The binder covered a surface of the DUF2007 domain-containing protein from Flavobacteriaceae made mainly of one helix, the loop after it and the edge of the following β-strand. It was an 83-residue minibinder that brought two helices and a strand of its own to this site.

Target: MINLLYHYNTQIMARKLIVSSNSQVKISGIKNALDEASISYFEINKSDSSYPGILGQIEVYVEDTEEVEALDCIKDLIND

Starting design: NELAVALNGGDREWIATDNPEILLVRINVQIRIVETALAKALEEERRSGHPSAALRREIAFLRRVLARLRRNKRKIEAAIRAQ

A model of the two together, with the target as the first chain:
Amino acid sequence: MINLLYHYNTQIMARKLIVSSNSQVKISGIKNALDEASISYFEINKSDSSYPGILGQIEVYVEDTEEVEALDCIKDLIND
Amino acid sequence: NELAVALNGGDREWIATDNPEILLVRINVQIRIVETALAKALEEERRSGHPSAALRREIAFLRRVLARLRRNKRKIEAAIRAQ
């Protein structure tokens, strides 16, 4: 029971990386597109973890159940 | 959720916000970032006698992002008025 509940919760909270970029412009546009679509996301700013003042990668994640919709709404911004 | 906060470096943007006043503050920062980048790219274009295709594509991209941000800002402002 506990293992099944933990596994279920892990699947619900599974995250998919949809973009990694050091461009504040690209990240700003992506966050705005996700906000417009009401898609939950979080970002990890790698520049804070190593050396202040050096621009590092910014990673944006969404729930796995929203990955396809998220990629569709940001496709113009990531130039795949 | 402490794991989500830790992965986000202490940033709690993981939870989508429906608060249009927070969205307005966020989009204004985003617009300022894009406007600054566009101004720099346009200055480089003016300084160059023959701007590269890459520079022209960057300017077009910046204009597209800025137009989207401004359109969405008006939606956020309308949501604030509807409260």
């Amino acid at each position: 029971m506990i293992n099944l509940l933990y596994h279920y919760n892990t699947q619900i909270m599974a995250r998919k990386l949809i973009v990694s970029s050091n461009s504040q412009v690209k990240i700003s546009g992506i966050k705005n597109a996700l906000d417009e679509a009401s898609i939950s996301y979080f970002e990890i700013n790698k520049s804070d973890s190593s050396y202040p003042g050096i621009l590092g990668q910014i990673e944006v994640y969404v729930e796995d159940t929203e990955e396809v919709e998220a990629l569709d709404c940001i496709k113009d911004l990531i130039n795949d | 959720n402490e794991l989500a906060v830790a992965l986000n470096g202490g940033d709690r943007e993981w939870i989508a916000t429906d608060n249009p006043e927070i969205l307005l503050v966020r989009i204004n920062v985003q617009i300022r970032i894009v406007e600054t980048a566009l101004a720099k790219a346009l200055e480089e274009e003016r300084r160059s006698g023959h701007p590269s295709a890459a520079l022209r594509r960057e300017i077009a991209f910046l204009r597209r992002v800025l137009a989207r941000l401004r359109r969405n800002k008006r939606k956020i402002e309308a949501a604030i008025r509807a409260q």

Every structure and outcome here reflects how a predictive model saw the interface, and nothing was measured in a laboratory. Each mutant was made from, and compared with, the best design so far, called the template.

## D11K

D11K left the score essentially unchanged and was not kept. On the binder's second strand, Asp11 had only grazed target Glu43, and lysine only grazed target Ile44, so the charge probably had little to act on.

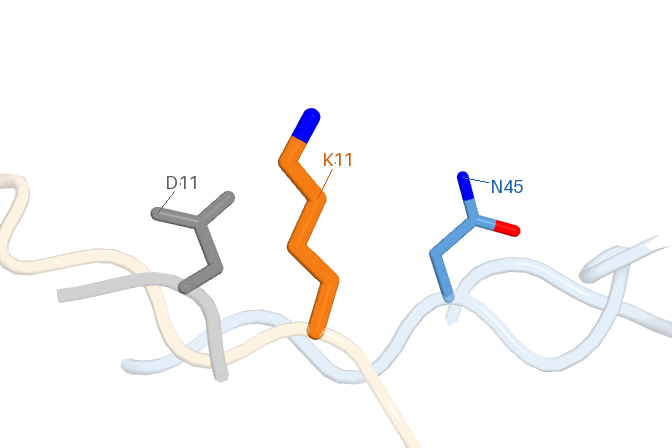
D11K near target Asn45, with the old binder laid onto the new pose, the old side chain gray, the new one orange and target residues blue. These views use one predicted model apiece and draw its polar contacts as dashes; the text follows the consensus of the predictions, so the two can differ.

## W14H

W14H far outperformed the starting design in silico and became the template. On the same strand, Trp14 had rested against target Arg15, Tyr41, Phe42 and Glu63. With histidine the binder shifted, pairing its backbone with that of target Tyr41, while His14 also hydrogen-bonded to target Tyr41 and Glu43. Binder Arg12 gained a main-chain bond with target Glu43, and binder Ala16 bonded through its backbone to target Ser40. The smaller ring probably let the binder's strand settle along the target's, where exposed backbone groups offered hydrogen bonds.

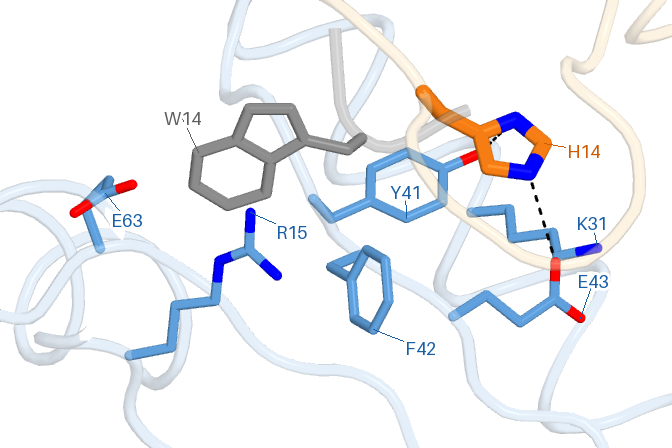
W14H with target Arg15, Lys31, Tyr41, Phe42, Glu43 and Glu63.

## A16Q+R26S

A16Q+R26S was predicted to weaken binding sharply and was dropped. Ala16, in a binder loop, had nestled against target Ser38, Ile39 and Ser40, while Arg26, on the binder's first helix, had formed a salt bridge with target Asp35. The mutant could not be placed reliably on the target. Crowding at the loop, loss of the charge pair or both could have been responsible.

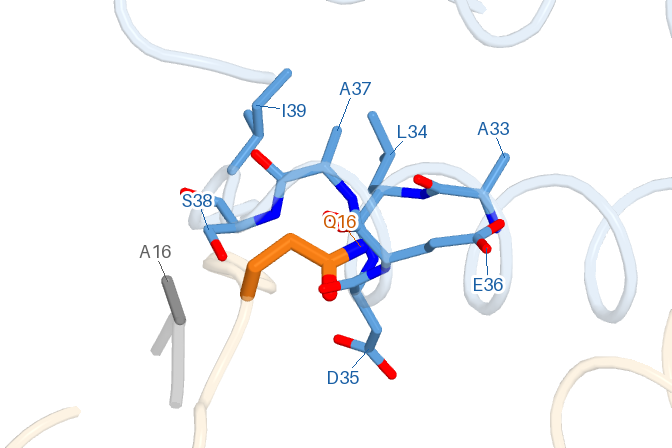
A16Q laid onto the earlier design's pose, beside target residues Ala33 through Ile39.

## R12G

R12G scored about level with the template, which stayed in place. This strand position bonded to target Glu43 backbone to backbone, which glycine did too, so the arginine side chain appeared dispensable. Binder Asp11 picked up contacts with target Ile44 and Asn45, without net benefit.

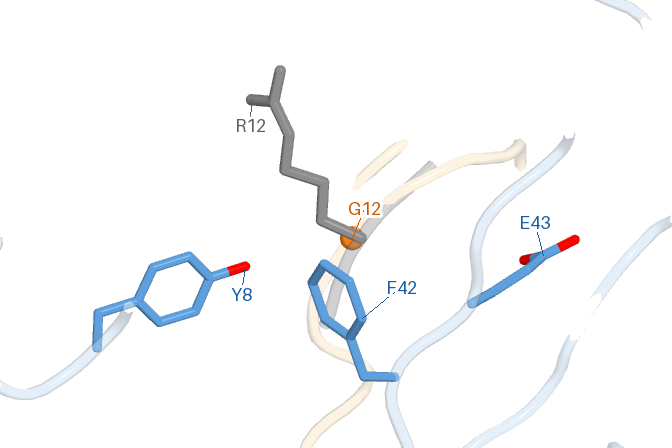
R12G with target Tyr8, Phe42 and Glu43.

## N72R

N72R was inferior by the score and was discarded. From the binder's second helix, Asn72 had hydrogen-bonded to both Asn32 and Glu36 of the target. Arginine still bonded to target Asn32 but merely lay against target Asp35 and Glu36, forming no salt bridge with either. The short amide seemed to fit the spacing better than a long cation, despite the acidic surroundings.

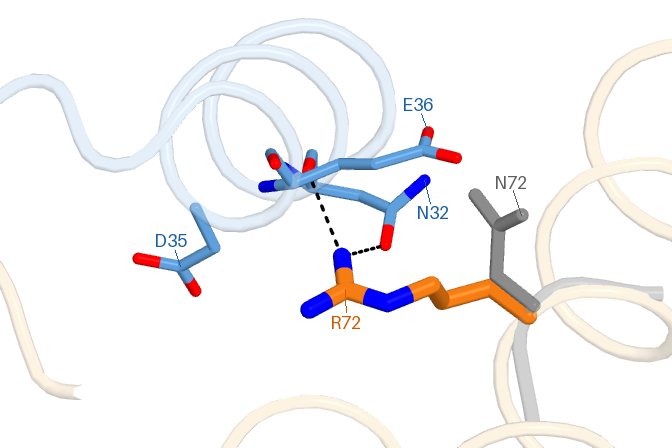
N72R with target Asn32, Asp35 and Glu36.

## F61Y

F61Y made no appreciable difference to predicted binding and was not retained. Phe61, on the binder's second helix, had leaned on target Lys26. Tyrosine instead touched target Val25 and Asp80 and hydrogen-bonded to the backbone of target Leu77. The new bond may only have repaid the cost of taking the hydroxyl out of water.

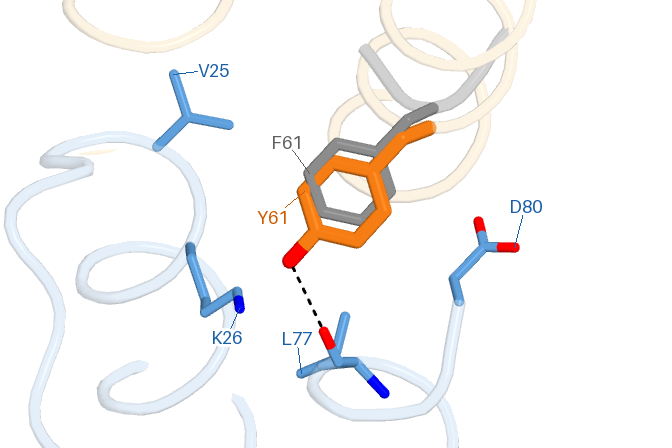
F61Y with target Val25, Lys26, Leu77 and Asp80.

## R26A

R26A underperformed severely in silico, so arginine stayed. Alanine could not replace the salt bridge from the binder's first helix to target Asp35, and no dependable binding arrangement emerged. Since losing Arg26 alone was this damaging, R26S might have sufficed to explain the earlier double mutant.

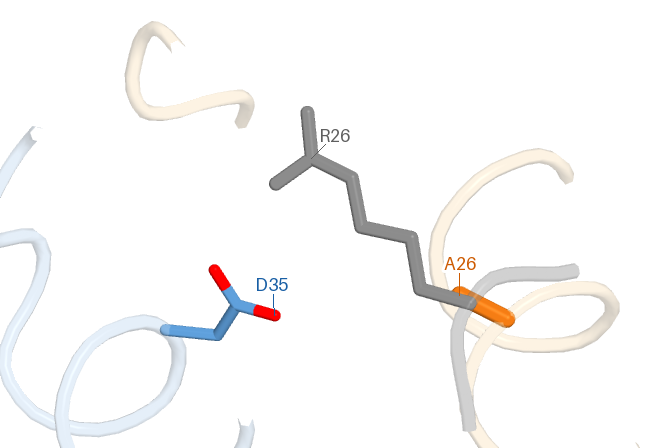
R26A with target Asp35.

## A16L+Q30N

By the score, A16L+Q30N was far inferior, and neither substitution was kept. Binder Leu16 touched only target Ser38, giving up alanine's contacts with target Ile39 and Ser40, including the backbone hydrogen bond. On the first helix, binder Asn30 gained a hydrogen bond to target Ser28 but no longer reached target Asn32 as glutamine had. Bonds from binder His14 to target Glu43 and from binder Asn72 to target Glu36 also disappeared. Leucine may have propped the loops apart, although the two effects could not be separated.

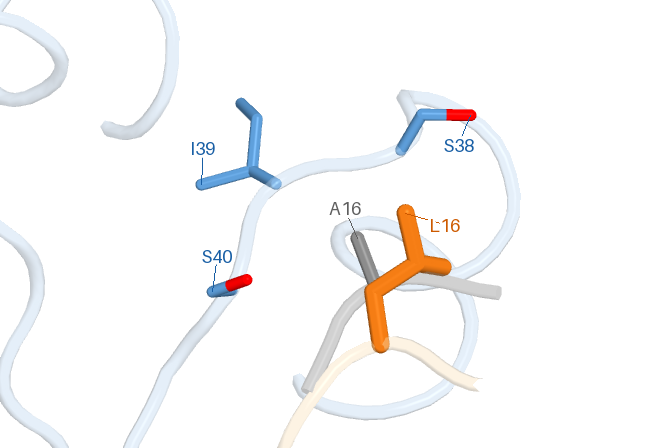
A16L with target Ser38, Ile39 and Ser40.

## H14Y

H14Y was predicted to strengthen binding and was carried forward. Tyrosine preserved the strand's backbone pairing with target Tyr41. In place of histidine's hydrogen bonds to target Tyr41 and Glu43, it bonded to target Lys31 and lay against all three residues. It seemed to offer more aromatic surface and a longer polar reach than histidine, while allowing the strand pairing that had been absent with tryptophan.

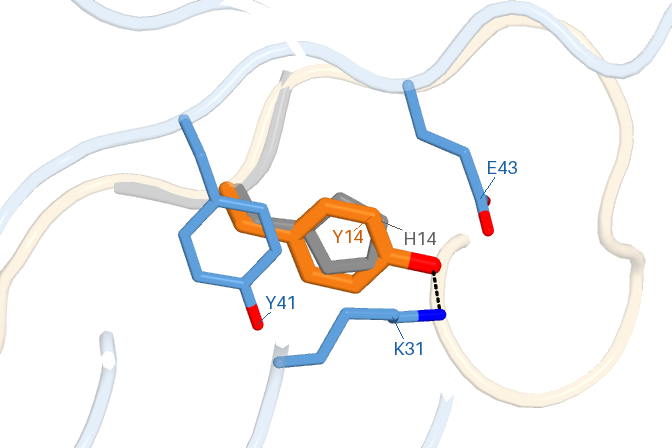
H14Y with target Lys31, Tyr41 and Glu43.

## R26N

With R26N, predicted binding weakened greatly, and the template stood. The salt bridge to target Asp35 was gone, and again the binder had no convincing placement. Asparagine is polar but short and neutral, which suggested that this helix position needed arginine's charge, its reach or both.

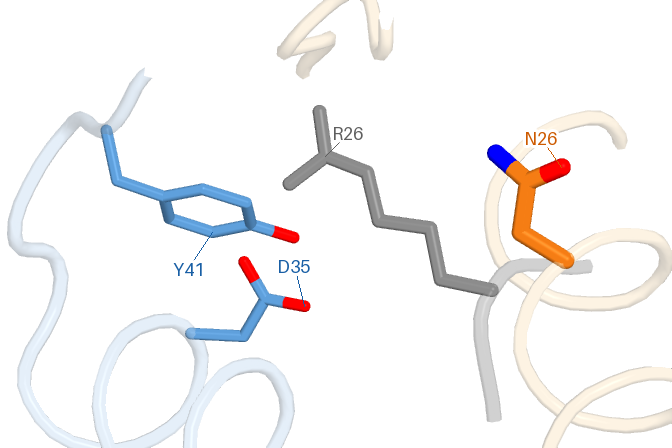
R26N with target Asp35 and Tyr41.

## R12G on the Tyr14 template

R12G performed on a par with this template in silico and was not adopted. Glycine maintained the main-chain bond to target Glu43, although binder Tyr14 lost its contact with that residue. As before, the backbone appeared to do the work at position 12.

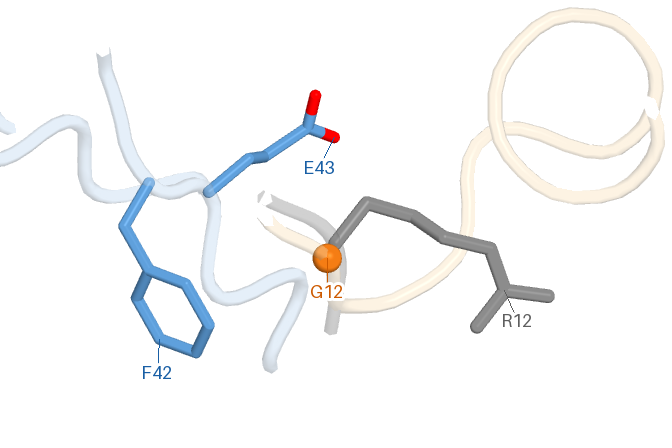
R12G with target Phe42 and Glu43.

## Y14F+A16S

Y14F+A16S underperformed by a wide margin in silico and was set aside. The binder's strand slipped in register: Phe14 paired with target Glu43 instead of Tyr41, and Ser16 took over the pairing with target Tyr41. Binder Arg12 lost its backbone bond, and a new salt bridge from binder Asp11 to target Lys46 did not compensate. Phenylalanine lacked the hydroxyl for bonding to target Lys31, while serine added one at the loop, and either change could have encouraged the slip.

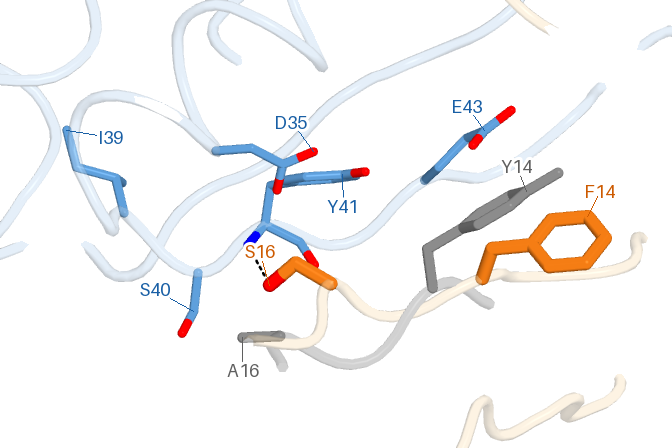
Y14F+A16S, with the old binder laid onto the new pose, beside target Asp35, Ile39, Ser40, Tyr41 and Glu43.

## R12N

R12N was neither superior nor inferior by the score, so arginine remained. Asparagine kept the main-chain pairing with target Glu43 and added a hydrogen bond to that residue's backbone, while binder Asp11 and Tyr14 lost some packing. Very different side chains had now served about equally well at this strand position.

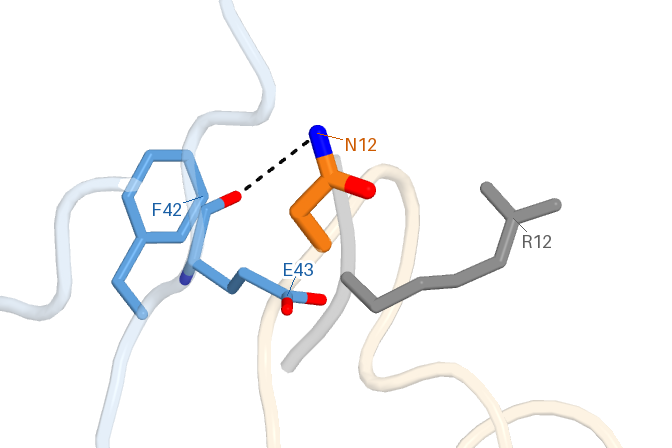
R12N with target Phe42 and Glu43.

## D18T

Predicted binding held steady with D18T, which was not taken forward. Both side chains at this binder loop position merely brushed target Ser38. The salt bridge from binder Lys75 to target Glu36 vanished without evident cost, suggesting that it mattered far less than the one made by binder Arg26.

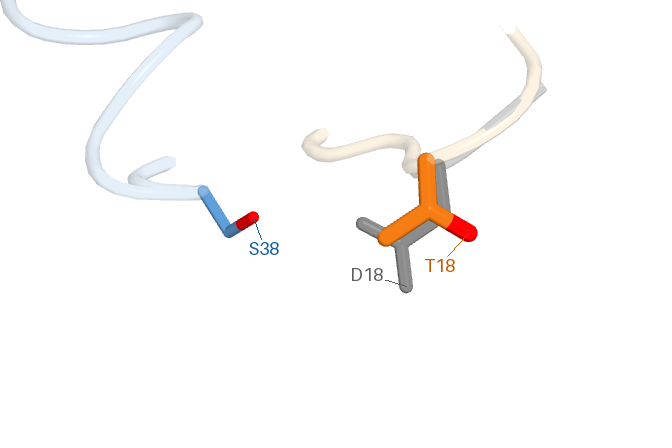
D18T with target Ser38.

## D11A

D11A roughly matched the template in silico and did not replace it. Binder Asp11 had rested on target Ile44, whereas alanine touched target Phe42. With acidic, basic and small nonpolar residues all tolerated, this end of the strand appeared to demand little.

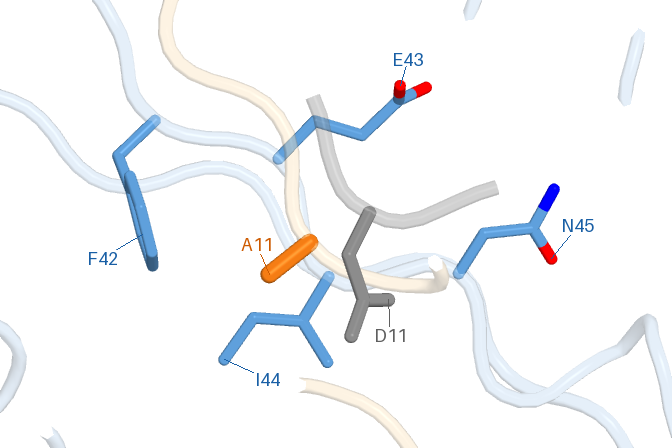
D11A with target Phe42, Glu43, Ile44 and Asn45.

## Q30Y+L62I

Q30Y+L62I was superior by the score and became the template. Like glutamine, Tyr30 on the binder's first helix lay against target Ser28 and Asn32, but it also covered target Lys31 and hydrogen-bonded to target Asp35 and Tyr41. On the second helix, binder Ile62 touched target Val25 as leucine had, and neighbouring binder Phe61 gained contact with target Leu77. Tyrosine, bridging the target's helix and strand, offered the more visible explanation, but neither substitution was tested alone, so the gain belonged to the pair.

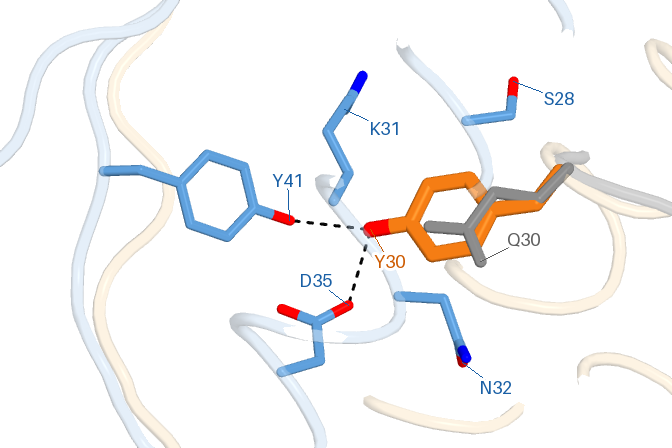
Q30Y with target Ser28, Lys31, Asn32, Asp35 and Tyr41.

## The best design and the target's preferences

The best design carried W14Y+Q30Y+L62I relative to the start. It far outperformed that design in silico, and its interface was predicted with confidence.

Final design: NELAVALNGGDREYIATDNPEILLVRINVYIRIVETALAKALEEERRSGHPSAALRREIAFIRRVLARLRRNKRKIEAAIRAQ

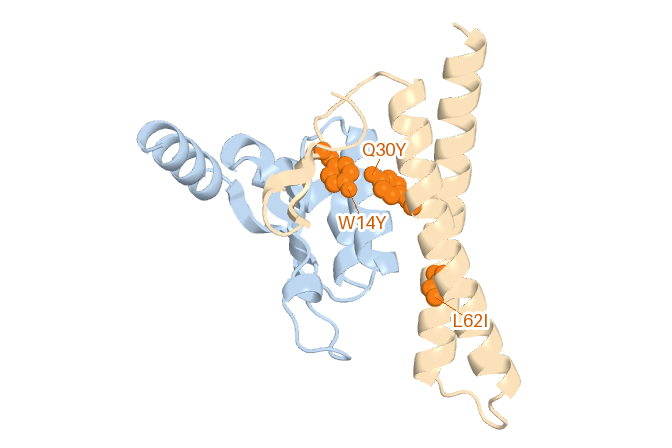
The final complex, with the target pale blue, the binder pale orange and the side chains that differ from the start as orange spheres.

The predictions favored a binder strand paired in register with target Tyr41 and Glu43. At binder position 14 they preferred a single aromatic ring able to hydrogen-bond, tyrosine above histidine and both above tryptophan. Position 12 appeared to contribute mainly its backbone, and positions 11 and 18 tolerated the changes tried. Alanine was the safest choice at position 16, against the target's loop, although its replacements were only seen in double mutants.

Along the target's helix, the predictions depended heavily on binder Arg26 opposite target Asp35. They also favored binder Tyr30 together with Ile62, the latter part of a hydrophobic cluster around target Val25, and the short amide of binder Asn72 beside target Asn32. The changes to avoid, by these predictions, were a short neutral residue at binder position 26, arginine at 72, and combinations that loosened the loop contact or moved the strand out of register.